Side-chain substitutions in a minibinder for ribosomal protein eL19

The target is the large ribosomal subunit protein eL19, with the sequence: MNLKVKKRIAKELFHVGEKRIWIDPTRSKEVKEAITKKDIKSLVKKGIILVKQEKNQSRFRIRKSKMQKSKGRGRGIGSRKGASNARLNRKMQWIIKIRNQKDLLKSLRDRSLISRRNYRILYRKAKGGFFRSRRHIQIYLQEHKLMENGTK

The starting binder has the sequence: GPAEEARRELRGFLREAERNGEEKYAIILREILKLFNDEMVILYAMAFRALAEQGPEAAKAVLRARVAELEDDEDYEPEVEFMRLFLEVL

In silico complex, binder last:
């Protein structure tokens, strides 16, 4: 009965219009139980609440042209952007490396092949740059006997 | 499906960014298209659609909403960091 209120809370939390908030009508019982902003965040993670996208026209090209006009000067040879793009690439490559290592560790945790505690420890090591690759993680797990039930 | 449609749409945005010399968007789009996670691909398609339809502030709103949802979950930290990097470009 108070789904309108929950929808309004989600609107404020996510800074979108109410029309873009979808609540799964078959799961409304769980939505009614949600009290805090963290509860609403959890429902979105579970897929019970979704932020919808309105139908779009292909305005990307038009808006892009305006933005290009406002900042598209000085594109001569002397305004090379390689260093700026290289920094962006390095940041993304680091993020992707950590994401790949997390995905392996999360898969192992979700399959109960490592404990939640060991997942967290290993993930923090990965964020610190300890592991060079997914294979390094696998070797580390074997050397330190961190796998459960004998599954490698 | 929705993820395949999202990937098709993102490939269209990539071609447009490359044609227009928008290298930072092209860099981001190339990395998005490498993602295995369908949910995130759908989100990023929503963000680029919002950029195209309504402009950068609409795209930021889509990303900020998802960041707010995920920032308390350490498991999504790389995804949140990528979204914040995208926000810097917008």
């Amino acid at each position: 009965m108070n789904l309108k209120v929950k929808k309004r809370i989600a609107k404020e939390l996510f800074h979108v219009g109410e029309k873009r908030i979808w609540i799964d009508p078959t799961r409304s019982k769980e939505v009614k139980e949600a009290i805090t902003k963290k509860d609403i965040k959890s429902l979105v993670k579970k897929g019970i609440i979704l932020v919808k996208q309105e139908k779009n026209q292909s305005r990307f090209r038009i808006r892009k042209s305006k933005m290009q006009k406002s900042k598209g000067r000085g594109r001569g040879i002397g305004s090379r952007k390689g260093a700026s793009n290289a920094r962006l690439n390095r940041k993304m490559q680091w993020i992707i490396k950590i994401r790949n290592q997390k995905d392996l560790l999360k898969s192992l945790r979700d399959r109960s092949l490592i404990s939640r505690r060991n997942y967290r420890i290993l993930y923090r090591k990965a964020k610190g740059g300890f592991f060079r690759s997914r294979r390094h993680i696998q070797i580390y797990l074997q050397e330190h006997k961190l796998m459960e039930n004998g599954t490698k | 499906g929705p993820a395949e449609e999202a990937r098709r749409e993102l490939r269209g945005f990539l071609r447009e960014a490359e044609r227009n010399g928008e290298e930072k968007y092209a860099i981001i789009l190339r990395e998005i298209l490498k993602l295995f996670n369908d949910e995130m691909v759908i989100l990023y398609a929503m963000a680029f659609r919002a950029l195209a339809e309504q402009g950068p502030e609409a795209a930021k709103a889509v990303l900020r909403a998802r960041v707010a949802e995920l920032e308390d979950d350490e498991d999504y930290e790389p995804e949140v960091e990528f979204m914040r990097l995208f926000l810097e470009v917008l």

All structures, and all judgments that binding rises, falls or holds steady, are computed rather than measured.

The E31->M mutant is predicted to engage the target less strongly than the starting design, which remains the incumbent. In the binder's second helix, E31 rests against target M92 and I96. Methionine might seem to suit these nonpolar neighbors, but the mutant has no reliable bound model, so contacts cannot explain the loss.

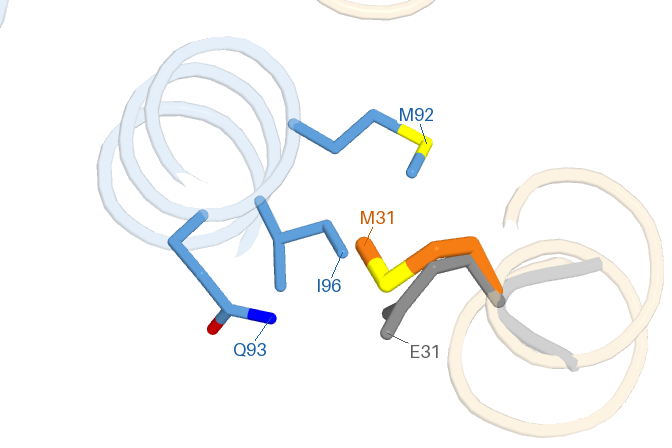
E31->M is overlaid on the earlier pose near target M92, Q93 and I96, with the old side chain gray, the new one orange and target residues blue. Dashes in these pictures mark polar contacts in a single prediction; the text counts only contacts that most of the models share.

As for E81->I, the binder is expected to end up binding worse. E81, in its fifth helix, lies against target I95, and the isoleucine mutant cannot be placed with confidence. Glutamate may offer its methylene groups to the target while keeping its charge in water, which isoleucine cannot imitate.

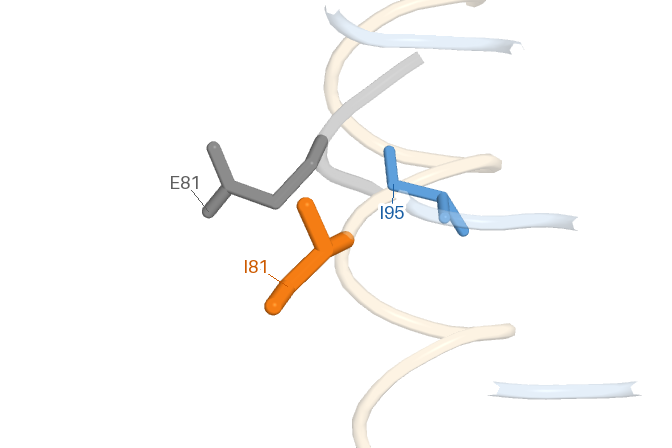
E81->I is shown beside target I95.

If D75->R is introduced, the computed verdict is severe impairment. The binder's loop residue D75 forms salt bridges with target R109 and R120, touches and hydrogen-bonds to Y119, and makes a backbone hydrogen bond to K102. Arginine yields no dependable pose, plausibly because this basic patch repels it.

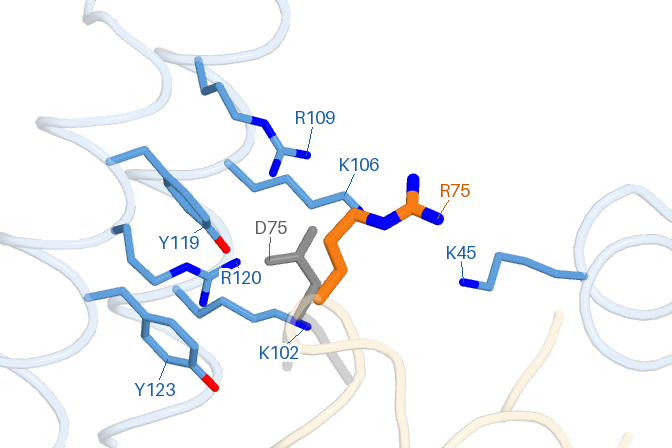
D75->R is overlaid on the earlier pose among target K102, R109, Y119 and R120.

What A68->Q + E79->Q produces is weaker predicted binding. Binder A68, in the fourth helix, has no steady partner, whereas E79, in the fifth, pairs with target R99 and K102. Losing that charge is a likely cause, but the mutant's placement is uncertain and neither substitution is tested alone.

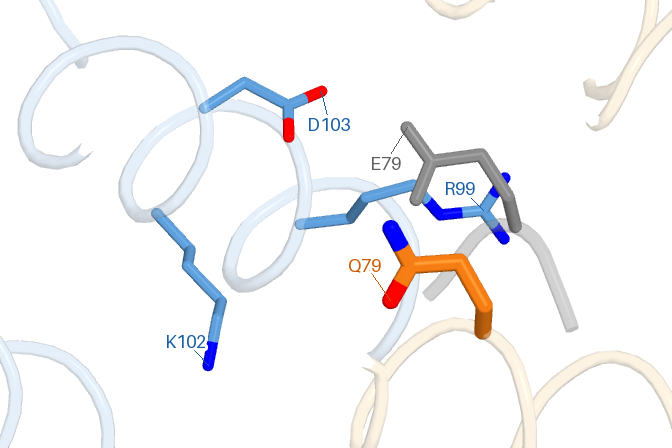
E79->Q is shown with target R99, K102 and D103.

In the modelled complex, G55->S is an affinity-reducing change. This binder loop glycine makes no lasting target contact, and the mutant has no trustworthy pose. Contacts leave the result unexplained, although the loop may need backbone angles that glycine adopts more easily.

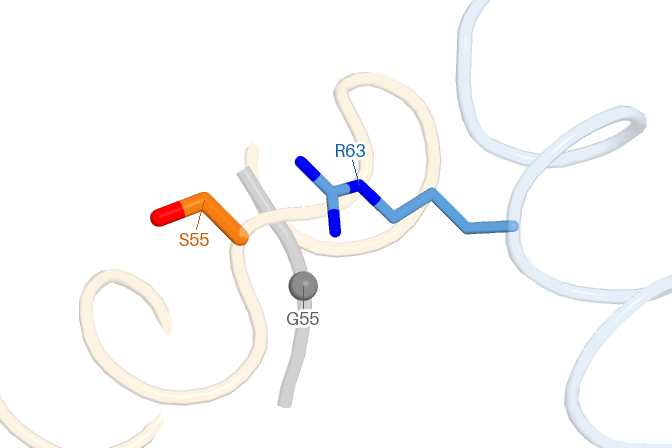
G55->S is overlaid on the earlier pose near target R63.

The predicted effect of E22->F on binding is roughly null. The binder's loop glutamate has no regular partner, while phenylalanine meets target M67 in a shifted pose that also brings binder E53 against target Q53. The added contact brings no clear advantage, and the substitution is not kept.

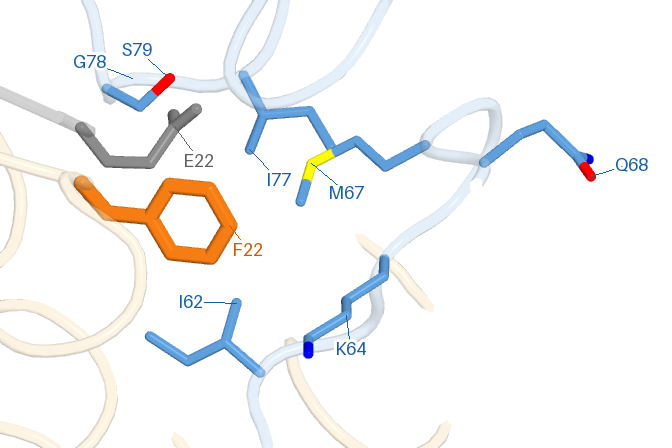
E22->F is shown with target residues including I62, K64 and M67.

The E23->L + P56->L mutant is predicted to engage the target far less strongly than the incumbent. Binder E23, in the second helix, leans on target N85, while P56, in the fourth, has no stable contact. No reliable complex emerges. Leucine may suit the polar asparagine poorly, or removing proline may disturb the start of its helix.

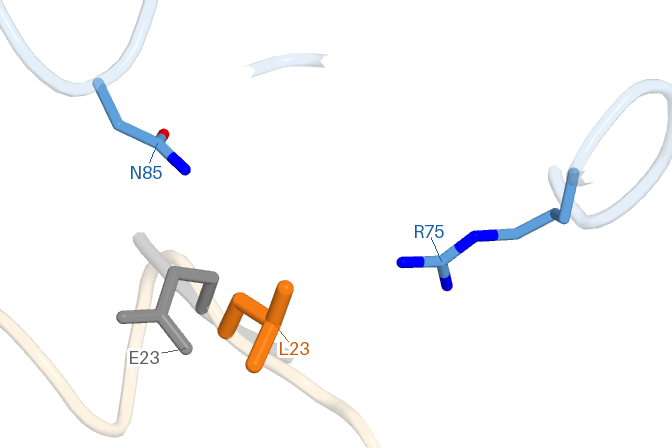
E23->L is overlaid on the earlier pose near target R75 and N85.

As for K24->I + E71->L, predicted binding ends up worse, with no well-defined pose. In the binder's second helix, K24 hydrogen-bonds to target S84 and lies along L88, whereas E71 in the fourth holds no steady contact. An isoleucine side chain cannot donate that bond, which may matter, though either substitution could be responsible.

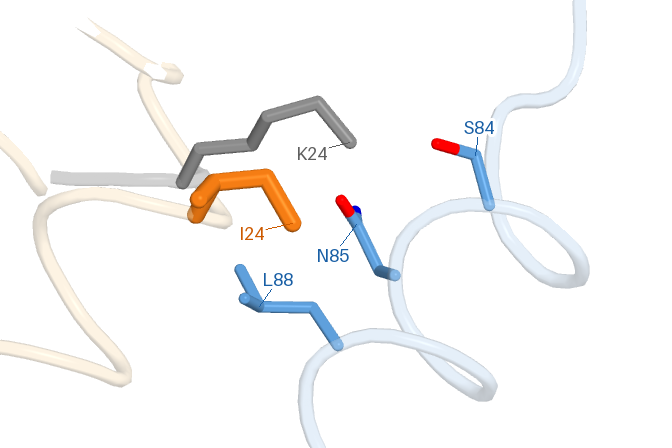
K24->I is overlaid on the earlier pose near target S84, N85 and L88.

If Y25->W is introduced, the prediction is a large impairment. Binder Y25, in the second helix, has no consistent target partner, and the mutant cannot be positioned reliably. The contacts do not account for so great a loss, though the bulkier ring may be hard to accommodate.

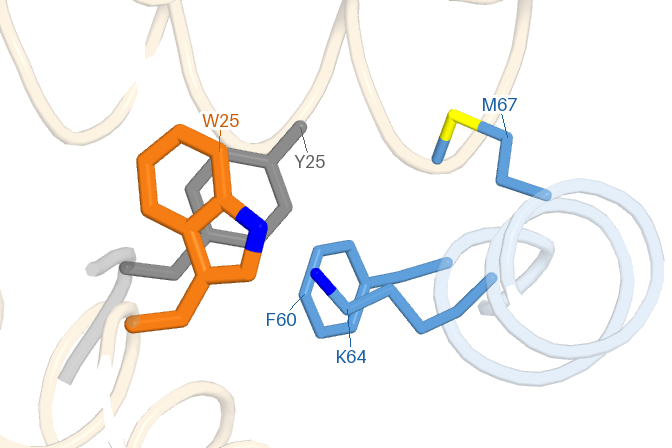
Y25->W is overlaid on the earlier pose near target F60, K64 and M67.

What L35->E produces is tighter predicted binding. At the end of the binder's second helix, leucine touches target R99, while glutamate lies against I96 in a shifted pose. Binder F36 now reaches target I96 and R99, and binder I27 leaves target N89. Negative charge may suit this basic target, but E35 shows no salt bridge, so the gain may instead reflect the repacking. This mutant becomes the incumbent.

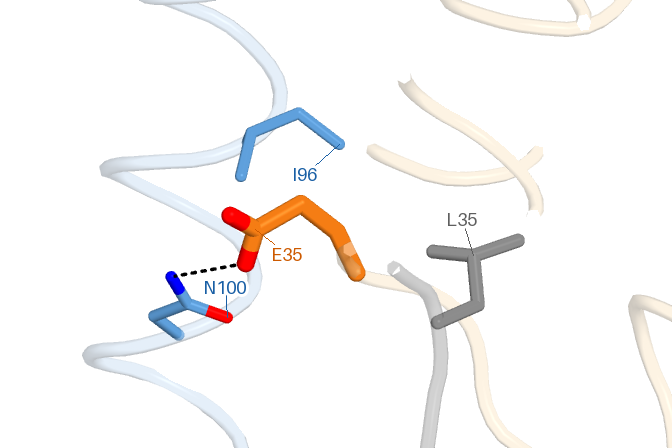
L35->E is shown near target I96 and N100, with the old binder overlaid on the new pose.

For this incumbent, D75->L is computed to reduce affinity sharply. Leucine cannot reproduce the binder aspartate's salt bridges to target R109 and R120 or its hydrogen bond to Y119, and no convincing pose remains. Since both arginine and leucine fare badly, the carboxylate itself appears important.

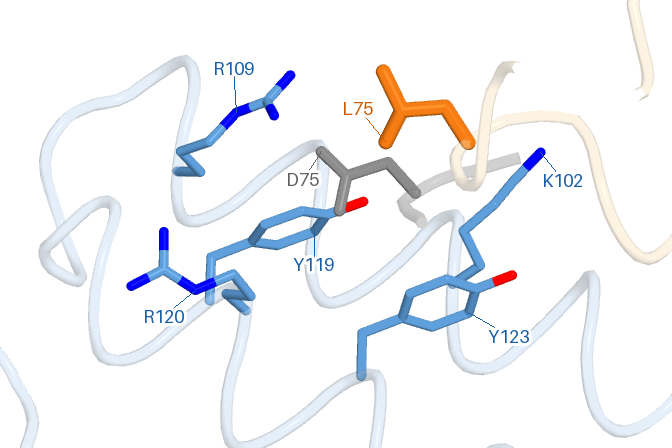
D75->L is shown among target K102, R109, Y119, R120 and Y123.

The expected effect of E57->A is essentially null. The pose shifts, but neither side chain at this position in the binder's fourth helix keeps contact with the target, which probably explains the tolerance. The incumbent retains E57.

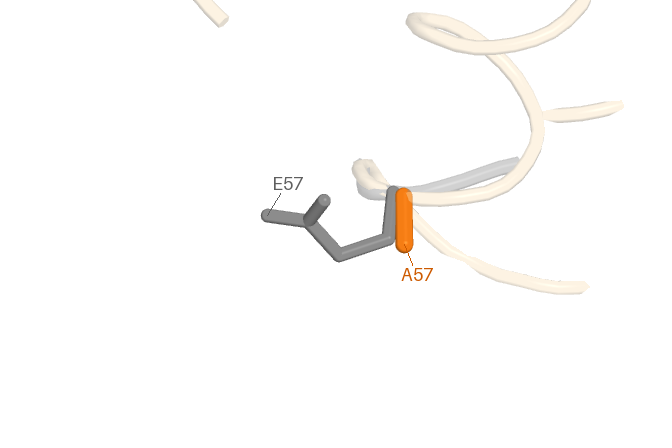
E57->A is shown with the old binder overlaid on the new pose and no target residue near enough to draw.

The E79->D mutant is predicted to engage the target more strongly than the incumbent. Binder E79 bridges to target R99 and K102 but also sits near the like charge of target D103. The shorter aspartate keeps only R99, suggesting that relief from repulsion may outweigh the lost bridge. As the pose adjusts, binder E31 meets target I96, binder D75 meets target K106, and binder E77 hydrogen-bonds to target Y123. D79 is carried forward alongside E35.

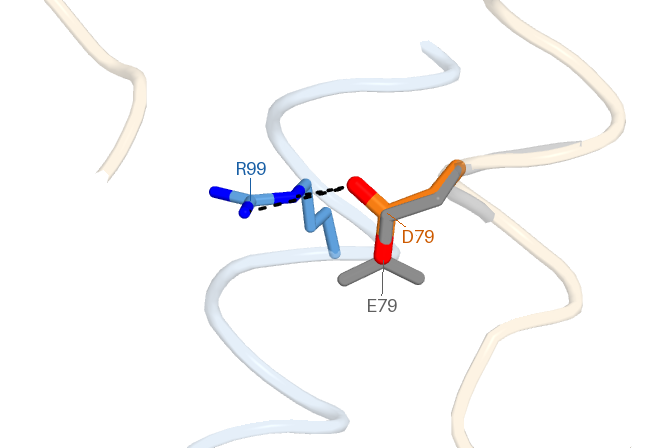
E79->D is shown beside target R99, with the old binder overlaid on the new pose.

As for E16->Y, the binder is expected to bind about as well as before. In its first helix, E16 touches target F60, and tyrosine extends that contact to I62 and M67. The pose shifts, bringing binder I27 and I28 against target N89 and M92, respectively. As at binder position 22, extra aromatic contact brings no evident benefit, and the incumbent stands.

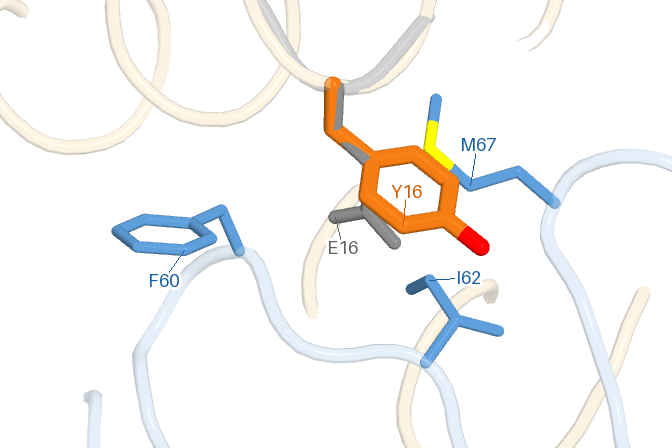
E16->Y is shown near target F60, I62 and M67, with the old binder overlaid on the new pose.

In the modelled complex, E31->L + L85->V is an affinity-enhancing change. Binder L31 keeps glutamate's contacts with target M92 and I96 and replaces a hydrogen bond to Q93 with packing. In the binder's fifth helix, the smaller V85 retains target K91 and M92 but gives up L88 and I95. The pose moves, so binder N20, I27 and I28 gain target R63, N89 and M92, respectively, while binder I27, D75 and E88 lose their respective links to target M92, K102 and K91. Leucine may fit this largely nonpolar surface well, but methionine at position 31 fares worse in the starting design, so hydrophobicity alone is an insufficient explanation. Neither substitution can be credited separately, and both are kept.

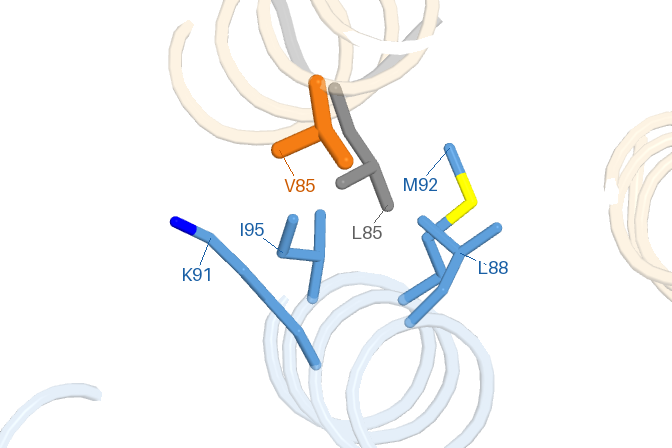
L85->V is shown with target L88, K91, M92 and I95.

The best design overall carries E31->L + L35->E + E79->D + L85->V and is predicted to bind far better than the start. Its sequence is: GPAEEARRELRGFLREAERNGEEKYAIILRLILKEFNDEMVILYAMAFRALAEQGPEAAKAVLRARVAELEDDEDYEPDVEFMRVFLEVL

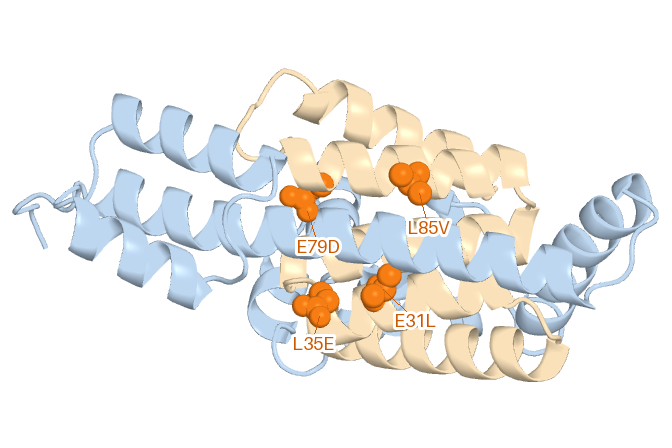
The whole final complex shows the target in pale blue and the binder in pale orange, with side chains that differ from the start as orange spheres.

The predictions favor a binder that covers the target's helical strip of L88, M92, I95 and I96 with nonpolar side chains, here I28, L31, F82, V85 and V89, with L31 and V85 supported only as a pair. Along this strip, binder positions 35 and 81 do better with glutamate than with the aliphatic alternatives tried. The target's neighboring basic surface favors acids on the binder: above all D75 facing target R109, along with E77 facing target K127 and a short D79 that reaches target R99 while avoiding D103.

The predictions argue against removing or reversing the charge at binder position 75, and against serine at 55 or tryptophan at 25. Less certainly, they favor keeping binder E23 and K24 polar beside target S84 and N85. Aromatic rings added toward target M67 enlarge the contact without improving predicted binding.